# Substitutions in a nanobody against a bacterial Rieske domain

The target was a bacterial Rieske domain-containing protein, from a family known for iron-sulfur clusters that transfer electrons.

Target sequence: MGSYVKVGSEGDVALGTVKCVRTGDRRIALFNERGTLVAYDDACTHVGGPLSEGLCEDGTITCLWHGAKFRIADGEPLTPPAGGKLRGYPVRVHAGVIEIEIDP

Starting nanobody (VHH, 122 residues): QVQLVESGGGLVQAGASLRLSCAASGSISDSDIRLMGWYRQAPGKQRELVAAIITVGDTINYADSVKGRFTISRDRAKNMVYLQMNSLKPEDTAVYYCNFKIYVGGSFHNSWGQGTQVTVSS

Modelled complex:
Amino acid sequence: MGSYVKVGSEGDVALGTVKCVRTGDRRIALFNERGTLVAYDDACTHVGGPLSEGLCEDGTITCLWHGAKFRIADGEPLTPPAGGKLRGYPVRVHAGVIEIEIDP
Amino acid sequence: QVQLVESGGGLVQAGASLRLSCAASGSISDSDIRLMGWYRQAPGKQRELVAAIITVGDTINYADSVKGRFTISRDRAKNMVYLQMNSLKPEDTAVYYCNFKIYVGGSFHNSWGQGTQVTVSS
């Protein structure tokens, strides 16, 4: 079981949007998908383009470097040139604070 | 810096059409533009995506509420984006904002227009 670390405050990520948050040297894309917070590595699985700068629409995120698209709910790649499923992190809101679980 | 100016808003009756235009000024190359989009914000509501062109592959995305009624298009030579809005409904009343995402120098730069009001009366 990893440790939960603070990455923001409740309300920081508006519905249907994405925000880049940092913990240590990791960049995390934090999504608000229909009221559920979902977190993945910010790096696109193609060649590392920043997902947090992409287009969030209708439950998908599109990296704007080369157009790789992913389903936000589970990180599944939807279009080339996505390299594979996004690596996810458990998310919780605890006492008004958004936390993600990072393995040691 | 890229400056965006929207035009074409106004007050119309339900069922009418409007065409919004967004012109980019400043030094900008077509190849640096990664996204051209239209967003809207009604009073008391969060800004929402209406339509966007992702320039890699010219992929077009529409919000469900506007599919079949609105058409986004662009003029690559002029770095302009358009929104043709047909069959307008009172629910389309909002300030409409143009947005370009530009990738240059290893960084994304987000440009927004000041907005144009669209009001649809019943």
């Amino acid at each position: 079981m990893g440790s939960y670390v603070k990455v923001g405050s409740e309300g920081d990520v508006a519905l249907g949007t994405v925000k880049c948050v940092r913990t240590g040297d990791r960049r995390i894309a934090l999504f608000n998908e229909r009221g559920t917070l979902v977190a993945y590595d910010d790096a696109c699985t193609h060649v590392g383009g920043p997902l947090s700068e992409g287009l969030c629409e209708d439950g998908t995120i599109t990296c704007l470097w080369h157009g790789a698209k992913f389903r936000i709910a589970d990180g599944e790649p939807l279009t080339p040139p996505a390299g594979g499923k996004l690596r996810g992190y458990p998310v919780r809101v605890h006492a008004g604070v958004i936390e993600i679980e990072i393995d040691p | 810096q890229v400056q965006l100016v929207e035009s074409g808003g106004g007050l119309v009756q339900a069922g009418a059409s409007l065409r919004l235009s967004c012109a980019a000024s400043g030094s900008i190359s077509d190849s640096d533009i990664r996204l051209m989009g239209w967003y809207r914000q009604a009073p008391g509501k969060q800004r929402e995506l209406v339509a966007a062109i992702i320039t890699v592959g010219d992929t077009i995305n529409y919000a469900d509420s506007v599919k079949g009624r609105f058409t986004i298009s662009r003029d690559r030579a002029k770095n302009m984006v358009y929104l043709q809005m047909n069959s307008l409904k009172p629910e389309d009343t909002a300030v409409y904002y143009c947005n370009f995402k530009i990738y240059v120098g290893g960084s994304f730069h987000n440009s927004w227009g000041q907005g144009t009001q669209v009001t649809v009366s019943s």

The site on the target included loop residues P50, G54 and L64 to H66, helical E53, and strand residues L55, E57 and T62. Numbering is sequential along each chain rather than by an antibody scheme, and residues belong to the binder unless marked as the target's.

All structures and binding effects were computed, not measured, and may be mistaken. Each step modified the reference, the best design up to that point.

## Step 1

Mutant: R34->K and V56->F; predicted classification: affinity-enhancing. In CDR1, lysine lay against target L64, as arginine had. In CDR2, phenylalanine kept valine's contact with target H66, perhaps covering more of the imidazole ring. Their contributions could not be separated, and the pair became the reference.

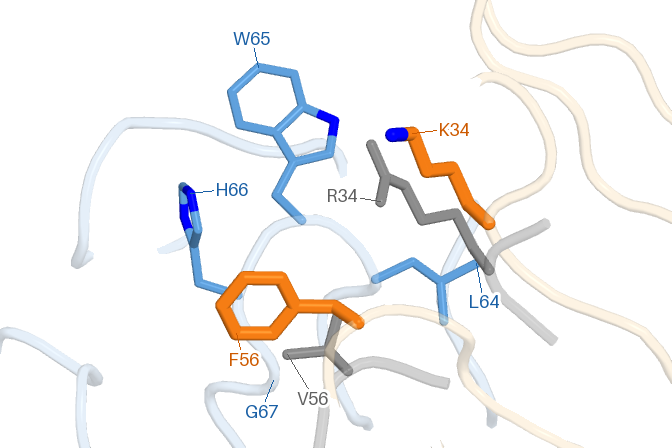
V56->F and R34->K near target L64, W65 and H66, with old side chains gray, new ones orange and target residues blue. The close-ups each come from a single predicted structure, whose polar contacts are dashed; the text follows the consensus of the predictions, so the two can differ.

## Step 2

A change was made to the binder: F56->Y with N61->S. The predicted outcome for binding was an improvement. Tyrosine preserved the aromatic contact with target H66. Position 61, also in CDR2, traded contact with target L55 for a hydrogen bond to target E57, whose carboxylate suits a hydroxyl donor. Both were carried forward.

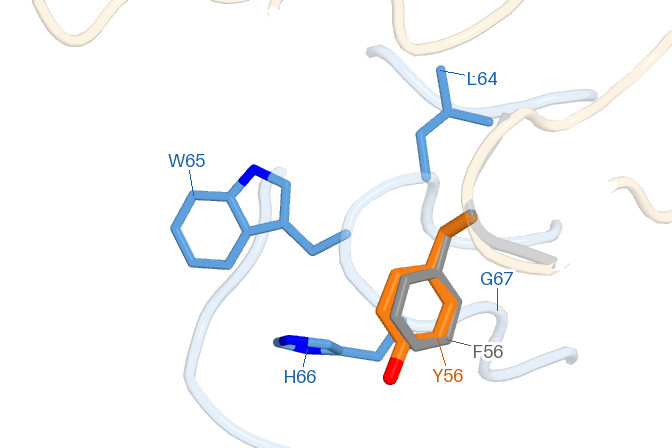
F56->Y beside target L64, W65 and H66.

## Step 3

Per the model, K34->R with F108->W probably impaired recognition of the target. Arginine still touched target L64. In CDR3, tryptophan met target P50, E53, L64 and W65, like phenylalanine, while K101 gained hydrogen bonds to the backbone of target E53 and G54. These contacts did not explain the decline, and the reference stood.

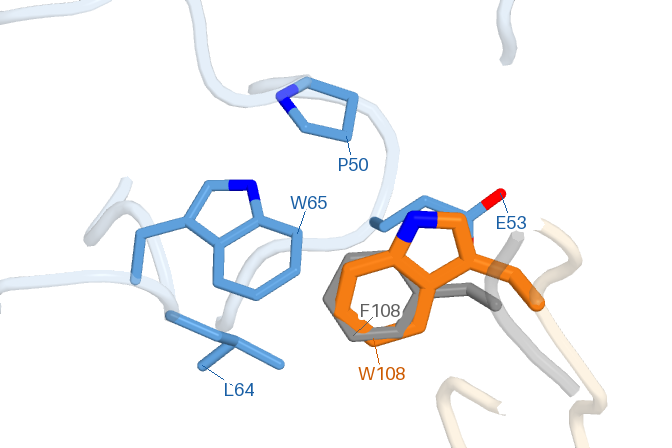
F108->W among target P50, E53, L64 and W65.

## Step 4

Mutant: I54->S and Y56->H; predicted classification: strongly affinity-reducing. In the reference, I54 of CDR2 rested on target L55, T62 and L64, and Y56 on target H66. The variant could not be placed reliably. A small polar serine plausibly left that greasy patch uncovered, though histidine may have contributed. Neither was kept.

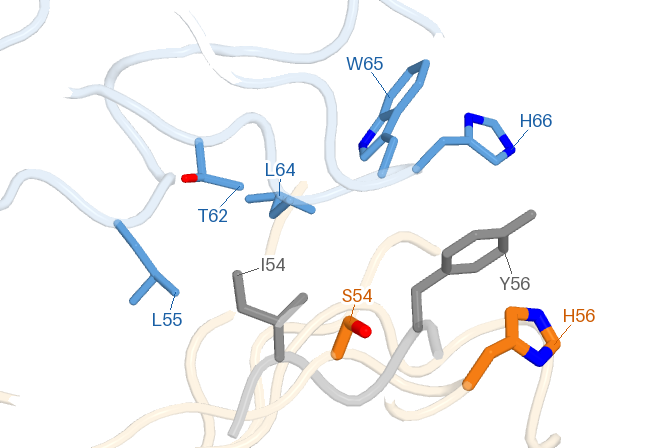
I54->S and Y56->H with target L55, T62, L64 and H66.

## Step 5

The binder next received A52->M and S61->R in CDR2. The predicted outcome was a large decline. A52 had touched target L55, and S61 had bonded to target E57. Although arginine could in principle pair with that glutamate, no dependable binding mode emerged. The longer side chains may have lacked room, and both were discarded.

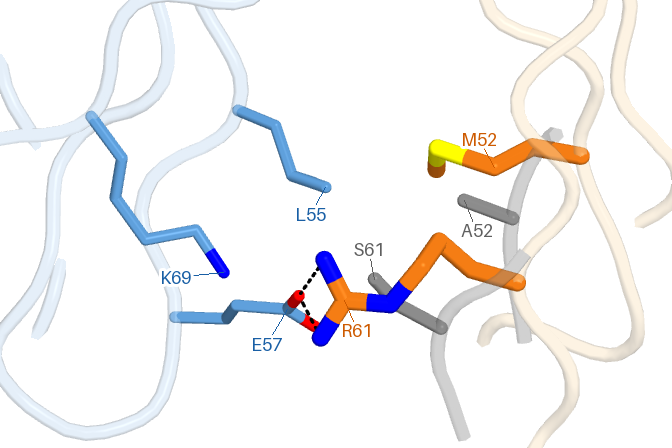
S61->R and A52->M near target L55, E57 and K69.

## Step 6

According to the model, K34->W with Y103->V probably weakened recognition severely. K34 had contacted target L64, and Y103 of CDR3 target W65. The variant's placement was uncertain, so crowding by tryptophan and lost reach with valine remained conjectures. The reference was unchanged.

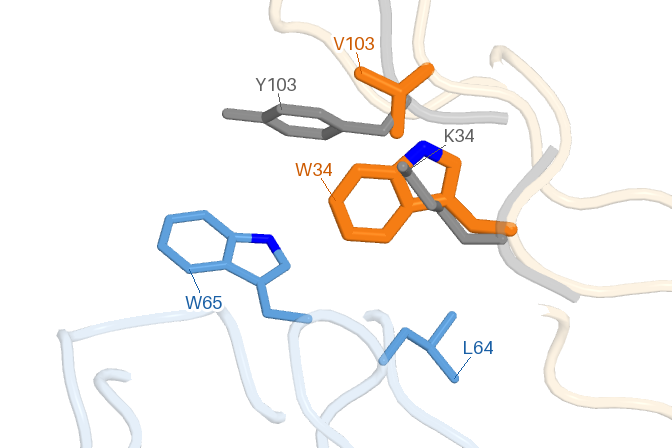
K34->W and Y103->V beside target L64 and W65.

## Step 7

Mutant: Y56->E and F108->Y; computed classification: strongly affinity-reducing. Glutamate left target H66 and only grazed target L64 and W65. Y108 still met target P50 and E53, but exchanged packing against target L64 and W65 for a hydrogen bond to the latter. K34 and Y103 also lost their contacts. Poorer coverage of this hydrophobic loop was a likely cause, and the pair was dropped.

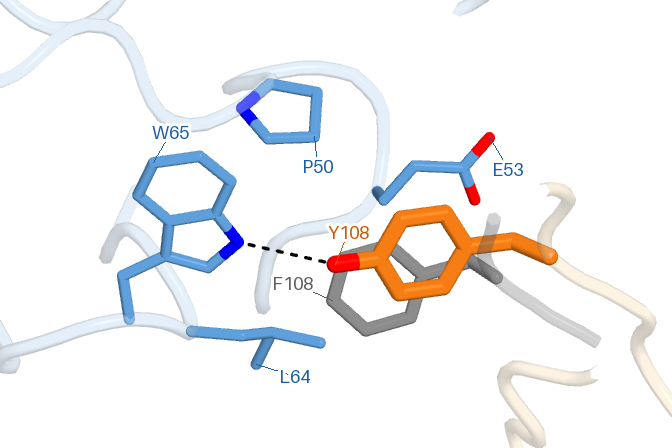
F108->Y among target P50, E53, L64 and W65.

## Step 8

The substitutions were Y56->G and S61->N. The expected outcome for binding was a steep decline. Lacking a side chain, G56 merely brushed target L64, W65 and H66. N61 gave up target E57 for contact with target L55 and a hydrogen bond to target K69. F108 also parted from target W65. The missing ring at 56 was a plausible but unisolated cause, and the reference held.

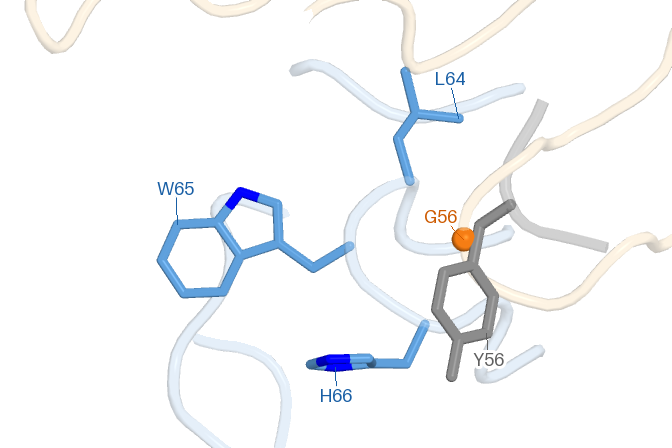
Y56->G opposite target L64, W65 and H66.

## Step 9

Per the model, A52->W with F108->Y probably impaired recognition greatly. W52 reached beyond target L55 to target E57, and Y108 repeated the exchange of step 7. L35 of CDR1 lost target L64, and framework Q46 lost target L15. Bulk at 52 may have displaced the binder, although Y108 was equally suspect. Both were rejected.

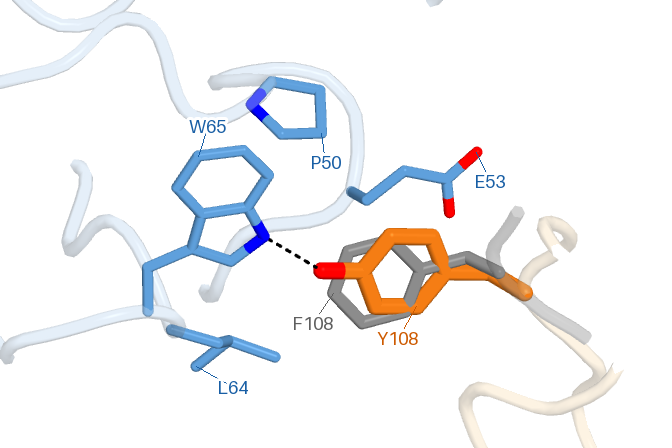
F108->Y with target P50, E53, L64 and W65.

## Step 10

Mutant: A52->T and F108->V; predicted classification: strongly affinity-reducing. Threonine maintained contact with target L55, but V108 touched only target E53, abandoning target P50, L64 and W65. Framework Q46 and L49 also lost contacts. Valine seemed too short to replace the ring, though threonine's effect was not isolated. The reference stayed.

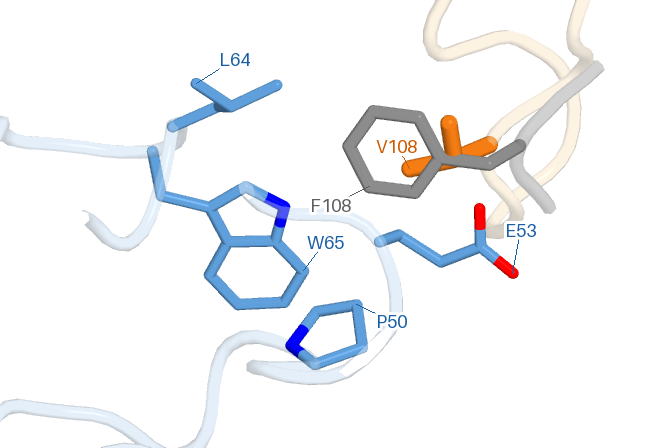
F108->V facing target P50, E53, L64 and W65.

## Step 11

Y103->E and F108->W were introduced in CDR3. The predicted outcome for binding was an improvement. E103 stayed against target W65 and added a hydrogen bond, fitting for a carboxylate beside an indole NH. W108 retained phenylalanine's partners, Y56 gained target W65, and K101 bonded to the backbone of target E53 and G54.

Those backbone bonds had also accompanied W108 in step 3, so the different outcome pointed to E103, the retained K34, or both. This variant became the reference.

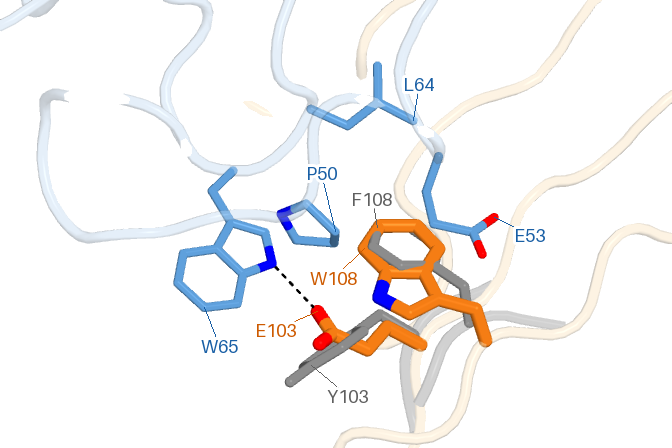
F108->W and Y103->E with target P50, E53, L64 and W65.

## Step 12

In the model, L35->W with I54->L probably damaged recognition badly. Both positions still met target L55 and L64, and 54 kept target T62. K101 gained a salt bridge, and N110 a hydrogen bond, to target E53. However, K34, L49 and Y56 lost target L64, L55 and W65, respectively. Altered shape apparently disturbed the surrounding fit, and neither substitution was retained.

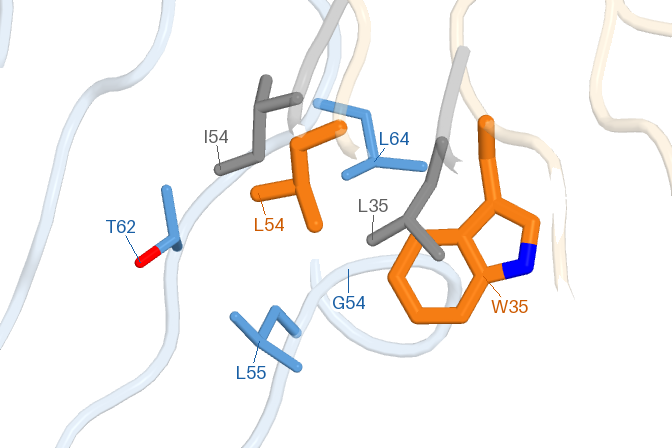
I54->L and L35->W against target L55, T62 and L64.

## Step 13

Mutant: A52->Y and Y56->W; computed classification: strongly affinity-reducing. Where alanine had only skimmed target L55, tyrosine lay against it and hydrogen-bonded to target E57. S61 lost its own bond there, and I54 lost target L55 and T62. W56 kept target H66 but not target W65. The larger rings may have pushed CDR2 out of position, and the reference stood.

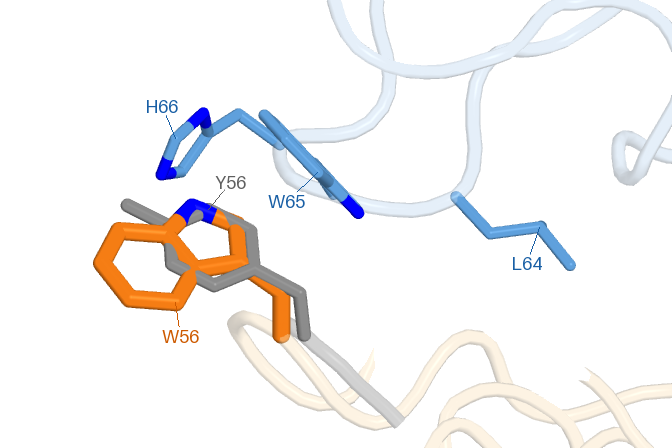
Y56->W beside target L64, W65 and H66.

## Step 14

The binder was given I54->T and K101->Q. The predicted outcome was a large decline, with no trustworthy complex. Threonine offered less hydrophobic surface for target L55, T62 and L64. Glutamine lacked the reach and charge of the lysine that had bonded to the target backbone. Either could have been responsible, and both were dropped.

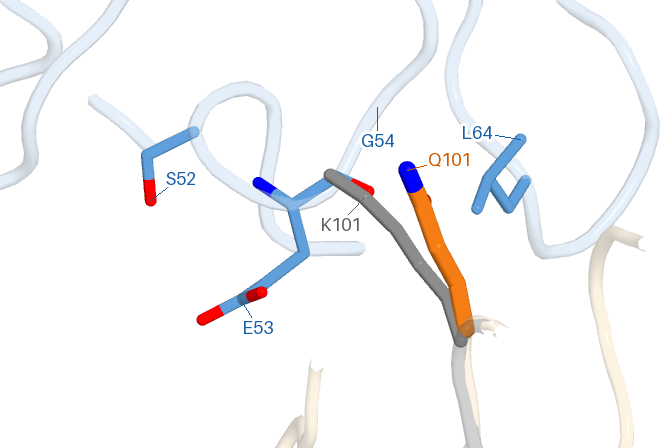
K101->Q near target E53, G54 and L64, with the variant overlaid on the reference pose.

## Step 15

Per the model, L35->M with K101->H probably impaired recognition substantially. Methionine kept leucine's contacts with target L55 and L64. Histidine touched target E53 and L64 and kept the backbone bond to the former, but lost that to target G54. This modest difference did not fully explain so large a decline. The reference was retained.

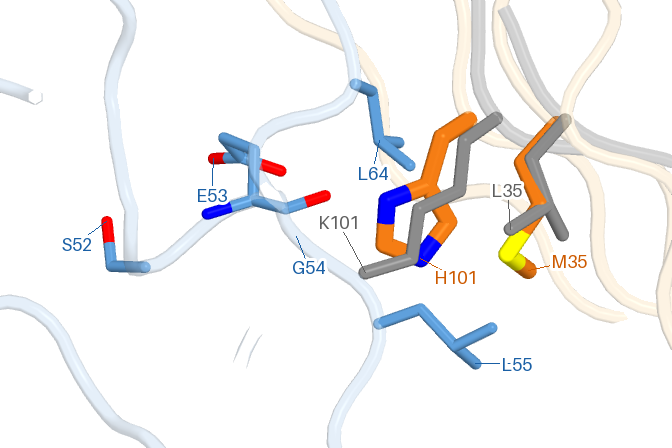
K101->H and L35->M with target E53, G54, L55 and L64.

## Step 16

Mutant: L35->T and Y56->P; predicted classification: strongly affinity-reducing. L35 had covered target L55 and L64, and Y56 target W65 and H66. The variant found no convincing position. Threonine may have been too small and polar, while proline removed the aromatic ring and could have distorted CDR2. Neither was carried forward.

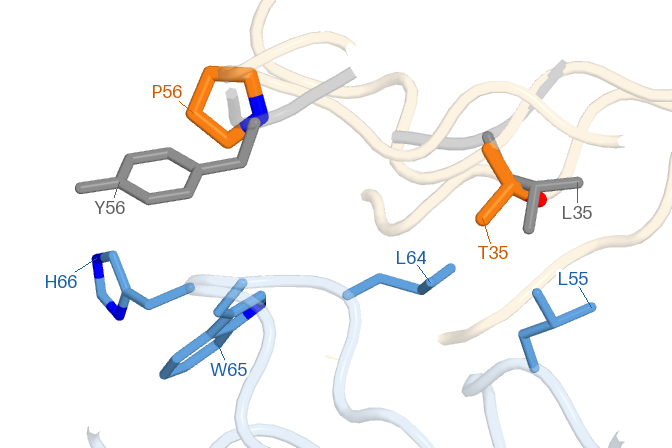
L35->T and Y56->P near target L55, L64, W65 and H66, with the variant overlaid on the reference pose.

## Best design and target preferences

The best design came from step 11 and carried R34->K, V56->Y, N61->S, Y103->E and F108->W. It was predicted to bind far better than the starting nanobody, with a confidently modelled interface.

Final sequence: QVQLVESGGGLVQAGASLRLSCAASGSISDSDIKLMGWYRQAPGKQRELVAAIITYGDTISYADSVKGRFTISRDRAKNMVYLQMNSLKPEDTAVYYCNFKIEVGGSWHNSWGQGTQVTVSS

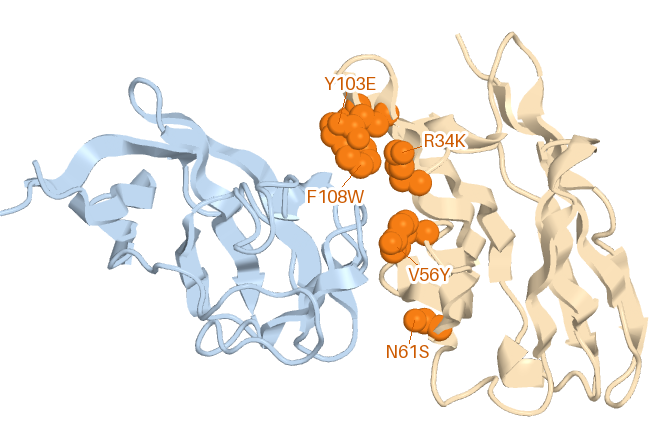
The final complex, with the target pale blue, the binder pale orange and side chains differing from the start as orange spheres.

Because substitutions came in pairs, preferences at individual positions were inferences. The predictions favored covering target L55 and L64 with aliphatic L35 and I54, flanked by K34 and framework L49. They favored aromatic rings on either side: Y56 against target W65 and H66, and W108 across target P50, E53, L64 and W65 when accompanied by K34 and E103. The preferred polar partners were S61 for target E57, K101 for the backbone of target E53 and G54, and E103 for target W65. Framework D64 remained near the like-charged target D58, a possible repulsion left untested.

The predictions disfavored variants that enlarged A52, replaced L35, I54 or K101, put anything tried other than phenylalanine or tyrosine at 56, or placed tyrosine or valine at 108. They favored preserving the close hydrophobic fit, since new hydrogen bonds that came at its expense did not appear to compensate.